# Tuning a minibinder against a Rho-GAP domain

The starting design is a 93-residue helical minibinder set against a Rho-GAP domain-containing protein from Amniota. All structures and binding outcomes here are computed, not measured.

Target sequence: MTSLEESVGEKPLQIPKELWLLVDHLYKHACDQKDLFQTPGSQKEVQQIIDCLDTSILKLIPGSNHSIAETLLIFLEALPEPVISYELYQRCLDYSHDHRLCQQVISHLPQYHRNVFWYLIAFLRELLRHSETNNITANMLANLFSSLLLRPPPNLKAKQTQNHRRAVQFLLGFLLGGDKN

Starting binder: RRRRRRLSEGLSLSQLVEYDWDDFDVEALDKFFARLKEAYGENSSQVRRIKEVLFFAFSSDDDDDEVTAEEAHKMSLEEFKQLLIKKARRRRQ

Predicted structure:
Amino acid sequence: MTSLEESVGEKPLQIPKELWLLVDHLYKHACDQKDLFQTPGSQKEVQQIIDCLDTSILKLIPGSNHSIAETLLIFLEALPEPVISYELYQRCLDYSHDHRLCQQVISHLPQYHRNVFWYLIAFLRELLRHSETNNITANMLANLFSSLLLRPPPNLKAKQTQNHRRAVQFLLGFLLGGDKN
Amino acid sequence: RRRRRRLSEGLSLSQLVEYDWDDFDVEALDKFFARLKEAYGENSSQVRRIKEVLFFAFSSDDDDDEVTAEEAHKMSLEEFKQLLIKKARRRRQ
């Protein structure tokens, strides 16, 4: 198993610190959490986690795994720019049928966005390795994360069902591929 | 053979996304939305996100329905549930 986390030695990982704190916790402690991303967290705990992240306290993320997972979704939704840059959105959809082309699109992301994308994909793949325990499916993850990662441009309104299906297919290629080949 | 869903205490999001249209169960959907409303109320970002996932999961490729995702977002949870029931019945026919 190879992850960008394992290269974080002397210099900062080039992803948002809040993202790293949330995902690192879930990766280490929540992969076997039954119904992760499917059981509601606590609004009080979500607020406590947000407050904790704002104060940069690194080792005590309060709340249940469900609340931490919910906070991750809130964080991704609140990003000022989506993980997949708006200019690449249509290309992701157009190439969704061919995972090799999808990989080429990802290679055109700025490095910061690319690091975040692969970090999240690695995490989501790890969740799927535990599917018998956590009851997570690739389809559910792709549907849940498609709008968070591939946010439609503000002025694009056409064919919403088709576009969503293509975004889901784009993500499924990365979730189910499982390797670099 | 016997393809009935056990009428347990509601469906997970994964089960709804992967739903077996032959065994569609309105009571299970009722329980899902009751839990959702209890946890998040009607108008949270969490409800909006889940409504979007379910809207598209229940929509067909040949989407002739006259409701957009934005319009569905503005619906109450009861109205949205009725939309999903309508989509599910259309899919079975």

The binder's helix 2 rests against target Gln38, Asn139 and Met140, and helix 3 covers Pro40. Helix 4 runs from target Glu70 and Glu77 past Leu144 to His164. Each candidate is compared with the reference, the best design so far.

## 1. Where does Leu13Ile/Arg49Met land relative to the reference?

Result: Far below it in predicted binding.

In the reference, binder Leu13 lies against target Gln38 and Met140, while Arg49 touches Leu73 and Leu144 and forms a salt bridge with Glu77. The candidate has no reliable pose. Methionine cannot form that bridge, but either substitution could be responsible.

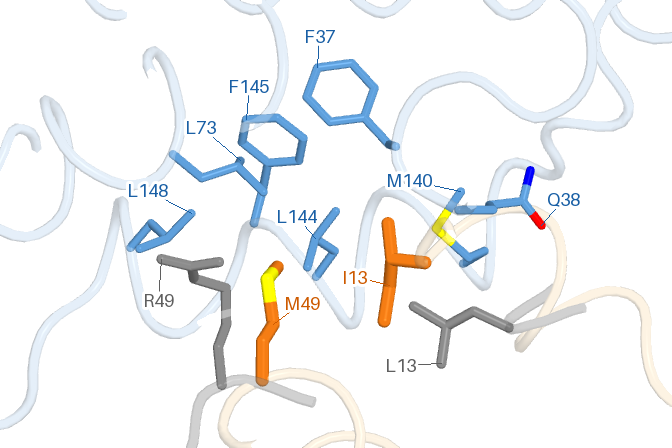
Leu13Ile/Arg49Met overlaid on the reference pose near target Gln38, Leu73, Met140 and Leu144, with old side chains gray, new ones orange and target residues blue. Dashes in these pictures mark polar contacts in a single prediction; a bond that most other predictions lack is treated as absent in the text.

## 2. Does Leu13Phe/Arg49Glu disrupt association with the target?

Result: Yes, severe disruption is predicted.

Again, no convincing complex emerges. Glutamate at binder position 49 would face the like-charged target Glu77, a plausible source of repulsion, though the bulkier Phe13 may also contribute.

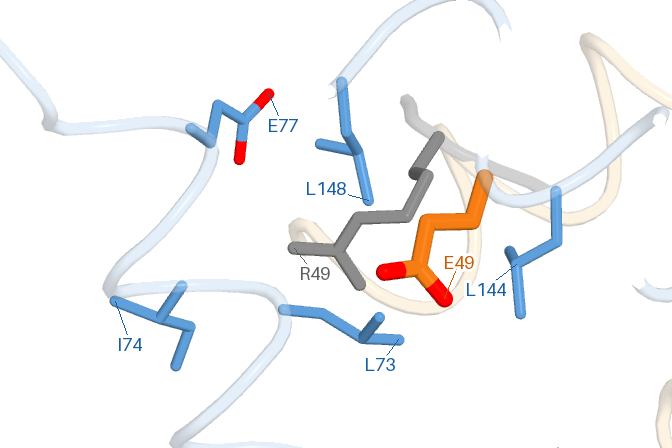
Arg49Glu overlaid on the reference pose near target Leu73, Glu77 and Leu144.

## 3. Is Glu18Asp/Asp61Pro a gain or a loss for binding?

Result: A predicted gain.

The shorter binder Asp18 keeps the hydrogen bond to target Asn139 but lets go of Thr137. Pro61, in helix 5, still touches target Arg165, without aspartate's salt bridge. Binder Val17 newly meets target Asn143. These contacts do not clearly explain the gain, and neither substitution can claim it alone. Both enter the reference.

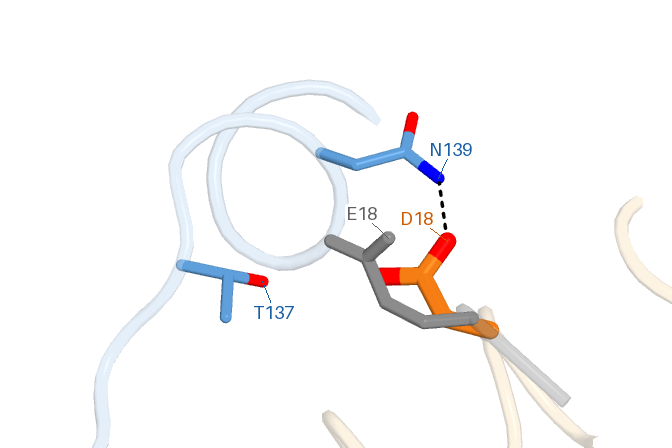
Glu18Asp beside target Thr137 and Asn139.

## 4. Where does Ala39Tyr/Tyr40Leu land against the reference?

Result: On par, as modelled.

Both helix 3 positions still contact target Pro40. Leucine gives up tyrosine's contacts with target Gly41, Gln43 and Glu70, while binder Gln46 picks up a hydrogen bond to Gly41's backbone, perhaps compensating. The reference stays.

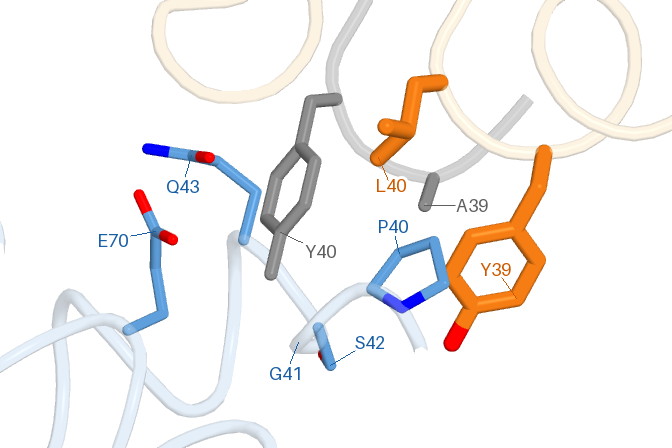
Ala39Tyr/Tyr40Leu around target Pro40, Gly41, Gln43 and Glu70.

## 5. Does Ser45Ala/Val53Leu disrupt association?

Result: Yes, predicted binding falls sharply.

Both sit in helix 4. Position 45 has no lasting target contact before or after, and Leu53 meets target Asn143 and Leu144 just as valine does. The longer leucine may crowd that surface, but the contacts leave so large a drop unexplained.

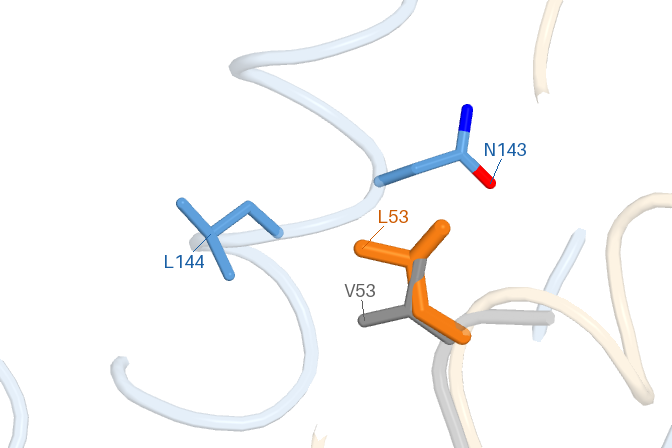
Val53Leu against target Asn143 and Leu144.

## 6. Does binding gain or lose from Val67Phe/Ala69Gly?

Result: Seemingly neither; the prediction is a wash.

The binder's loop residue 67, previously without a stable contact, gains a backbone hydrogen bond with target Lys159. Position 69, in helix 6, loses its backbone bond to target Gln160. The changes may cancel, and neither is kept.

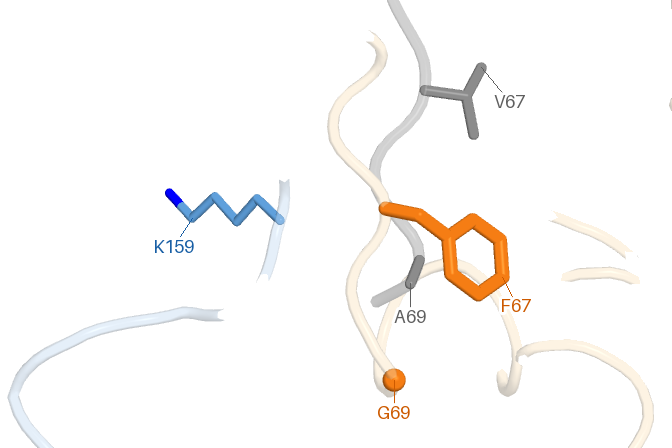
Val67Phe/Ala69Gly near target Lys159, with the old binder overlaid on the new pose.

## 7. Where does Phe56Thr land relative to the reference?

Result: Below it in predicted binding.

The ring of binder Phe56, in helix 4, spans target Gln160, Thr161 and His164. Threonine reaches only His164. This lone substitution suggests that the patch needs a broad side chain to cover it.

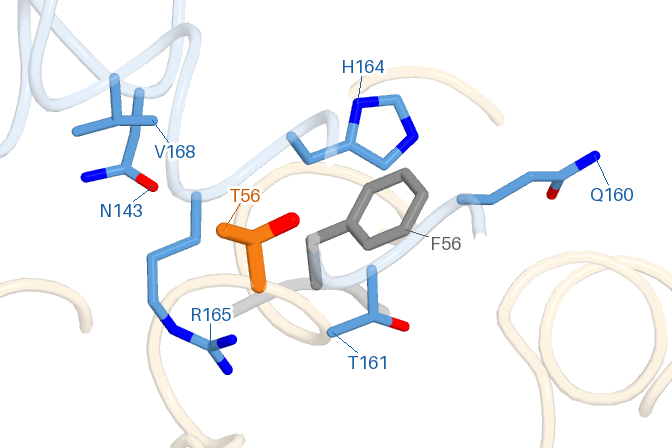
Phe56Thr beside target Gln160, Thr161 and His164.

## 8. Does Gln46Asn/Phe56Lys disrupt association?

Result: Yes, the modelled loss is large.

In the reference, binder Gln46 hydrogen-bonds to target Gln43 and leans on Glu70. Asparagine shortens that reach, while lysine replaces the flat ring at 56 with a flexible, charged chain. No dependable pose remains, and the two effects cannot be separated.

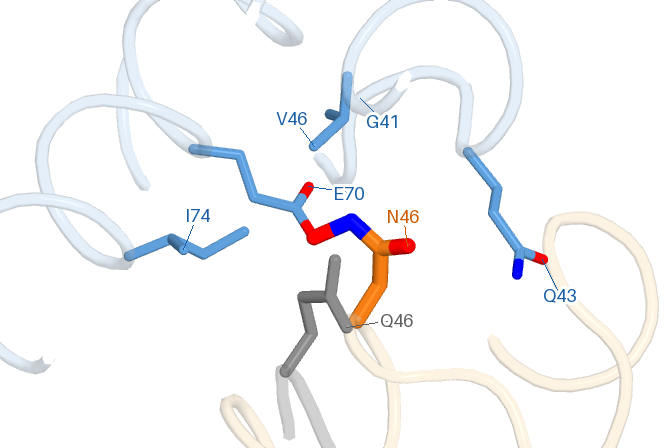
Gln46Asn near target Gln43, Glu70 and Ile74.

## 9. Is Ser14Gln/Arg49Phe a gain or a loss?

Result: A heavy predicted loss.

Binder Ser14 hydrogen-bonds to target Gln38 and the backbone of Asn135, where glutamine may be too long. Arg49 pairs with both target Glu70 and Glu77 in this reference, which phenylalanine cannot do. The candidate's placement is uncertain, and both substitutions are suspects.

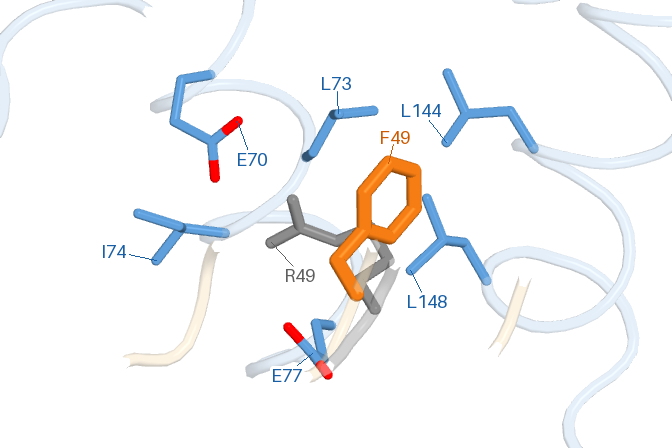
Arg49Phe overlaid on the reference pose near target Glu70, Leu73, Glu77 and Leu144.

## 10. Where does Tyr40His/Phe56Tyr land against the reference?

Result: Level with it in the prediction.

Binder His40 hydrogen-bonds to the backbone of target Pro40 and Gly41 but no longer reaches Gln43 or Glu70. Tyr56 covers the same target residues as phenylalanine, consistent with an aromatic ring suiting that site. The reference is unchanged.

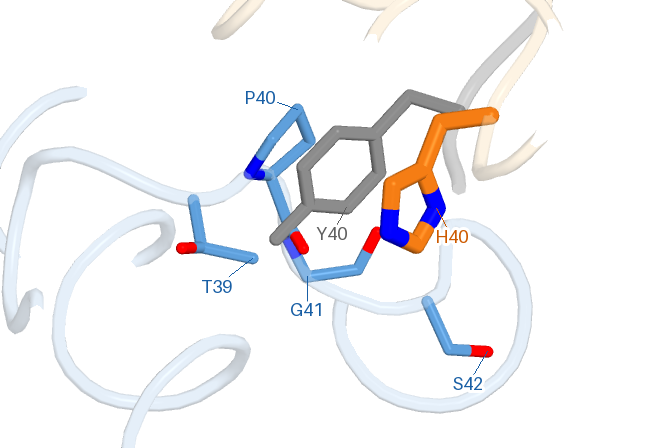
Tyr40His near target Pro40 and Gly41, with the old binder overlaid on the new pose.

## 11. Does Ser59Thr/Thr68His disrupt association?

Result: No, predicted association is unaffected.

Both are binder loop positions. Thr59 retains serine's contact with target Thr161 and adds a backbone hydrogen bond to Arg165. Position 68 only grazes target Gln160 either way. Neither substitution is carried forward.

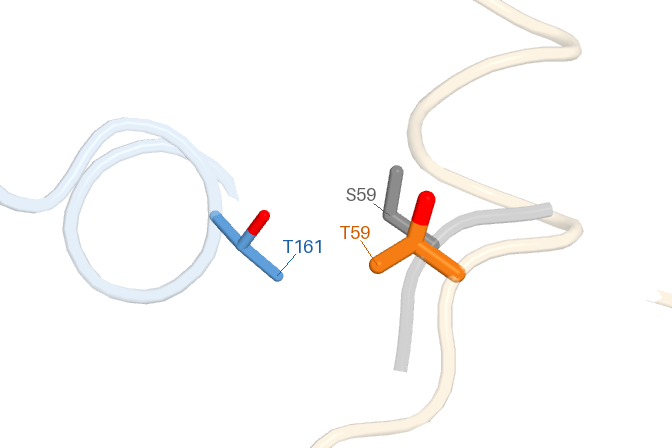
Ser59Thr beside target Thr161.

## 12. Is Phe55His/Pro61Tyr a gain or a loss?

Result: Apparently neither, as computed.

Binder position 55, in helix 4, loses a marginal contact with target Gln160. Tyr61 keeps proline's contact with target Arg165 and extends to Gln162. The added coverage brings the pair no evident benefit, so the reference holds.

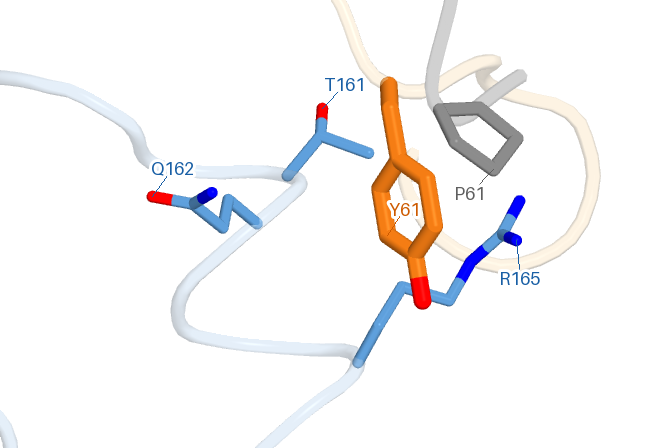
Pro61Tyr near target Thr161, Gln162 and Arg165.

## 13. Where does Gln46Arg/Pro61Ser land relative to the reference?

Result: Predicted binding falls below it.

Binder Arg46 still lies against target Glu70 but hydrogen-bonds to Phe37's backbone instead of Gln43. Ser61 only brushes target Thr161 and Arg165. Looser packing at 61 could outweigh a new salt bridge from binder Arg48 to target Glu77, though Arg46 may share the blame.

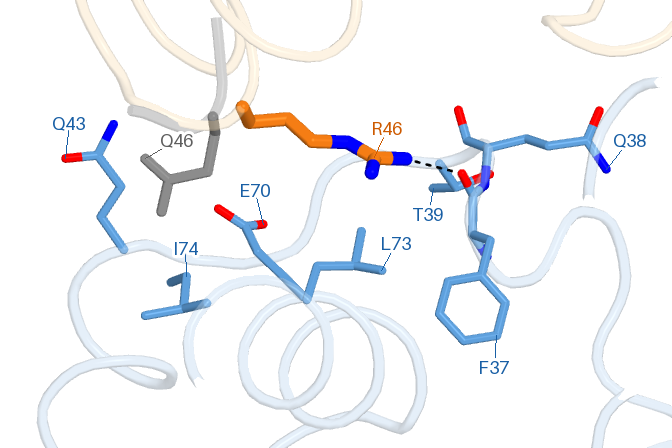
Gln46Arg among target Phe37, Gln43 and Glu70.

## 14. Does Tyr40Ala disrupt association?

Result: No, association is predicted to improve.

Binder Ala40 touches only target Pro40, shedding tyrosine's contacts with Gly41, Gln43 and Glu70. Elsewhere, binder Gln46 bonds to target Phe37's backbone, Ser14 meets Thr137, and Val17 shifts from Asn143 to Met140, while Arg49 loses its bridge to Glu70.

A small side chain may let the binder settle more comfortably, an opening that the larger leucine and histidine might not provide. Ala40 joins the reference.

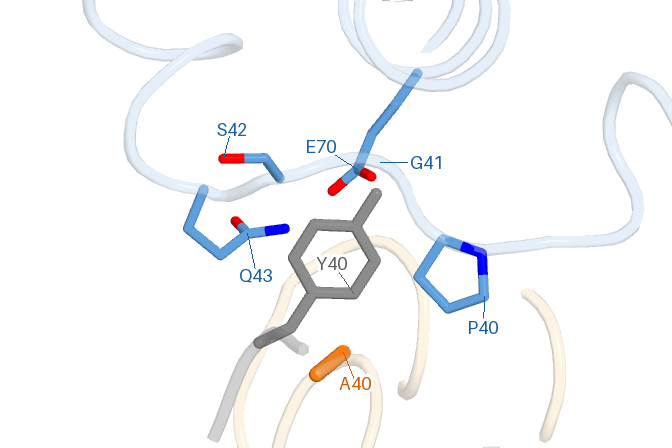
Tyr40Ala beside target Pro40, Gly41, Gln43 and Glu70.

## 15. Does binding gain or lose from Leu13Ile/Thr68Ser?

Result: Another predicted wash.

Binder Ile13 preserves leucine's packing against target Gln38 and Met140 and adds a backbone hydrogen bond to Gln38. Ser68, like threonine, skims target Gln160. Neither is adopted. Tolerance of Ile13 here points to Arg49Met as the likelier problem in candidate 1, although the surrounding sequence differs.

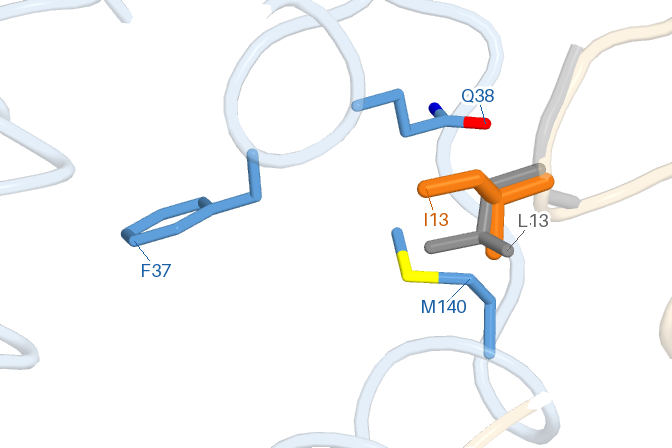
Leu13Ile near target Phe37, Gln38 and Met140.

## 16. Where does Ser12Thr land against the reference?

Result: On par in predicted binding.

This binder loop residue makes only glancing contact with target Asp35 and Gln38 in either form, so the extra methyl probably has little to pack against. The reference stays.

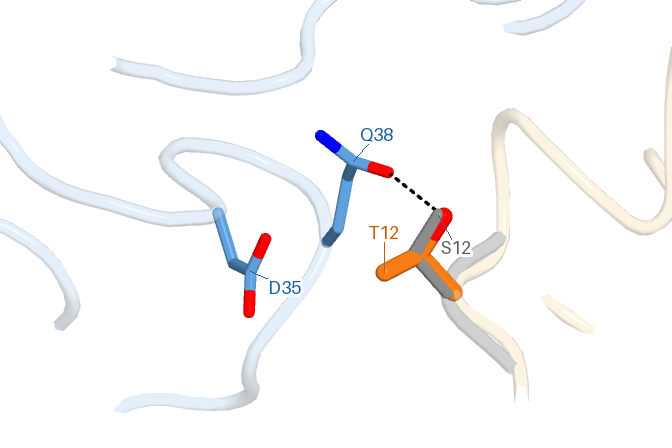
Ser12Thr beside target Asp35 and Gln38.

## What this target wants from a binder

The best design is candidate 14, carrying Glu18Asp/Tyr40Ala/Asp61Pro. It is predicted to bind better than the start, with a confidently modelled interface.

Final binder: RRRRRRLSEGLSLSQLVDYDWDDFDVEALDKFFARLKEAAGENSSQVRRIKEVLFFAFSSPDDDDEVTAEEAHKMSLEEFKQLLIKKARRRRQ

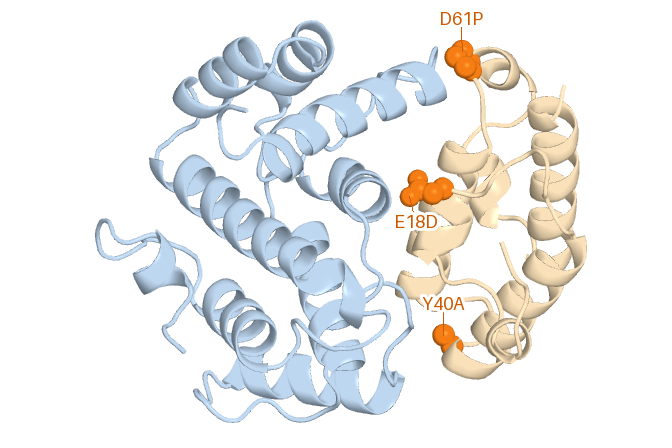
The final complex, with the target pale blue, the binder pale orange and side chains that differ from the start as orange spheres.

On helix 4, the predictions favor arginine at binder position 49, pairing with target Glu77 and lying against Leu73. Every candidate replacing it loses a reliable pose, though each carries a second substitution. They also favor an aromatic ring at 56 over target Gln160, Thr161 and His164, with Val53 and Gln46 retained.

On helix 2, the favored arrangement is leucine or isoleucine at 13 against target Met140, a small hydrogen-bonding Ser14 at Gln38, and Val17 and Asp18 at Asn139. On helix 3, position 40 does best as alanine beside target Pro40. Pro61 is favored together with Asp18, while binder Asp64, never varied, hydrogen-bonds to target Gln160 and Thr161.

The predictions argue against removing the positive charge at 49 or the ring at 56 and, less certainly, against enlarging 14 or 53. Extra contacts alone are a poor guide here, since the only substitution predicted to help by itself removes a large side chain.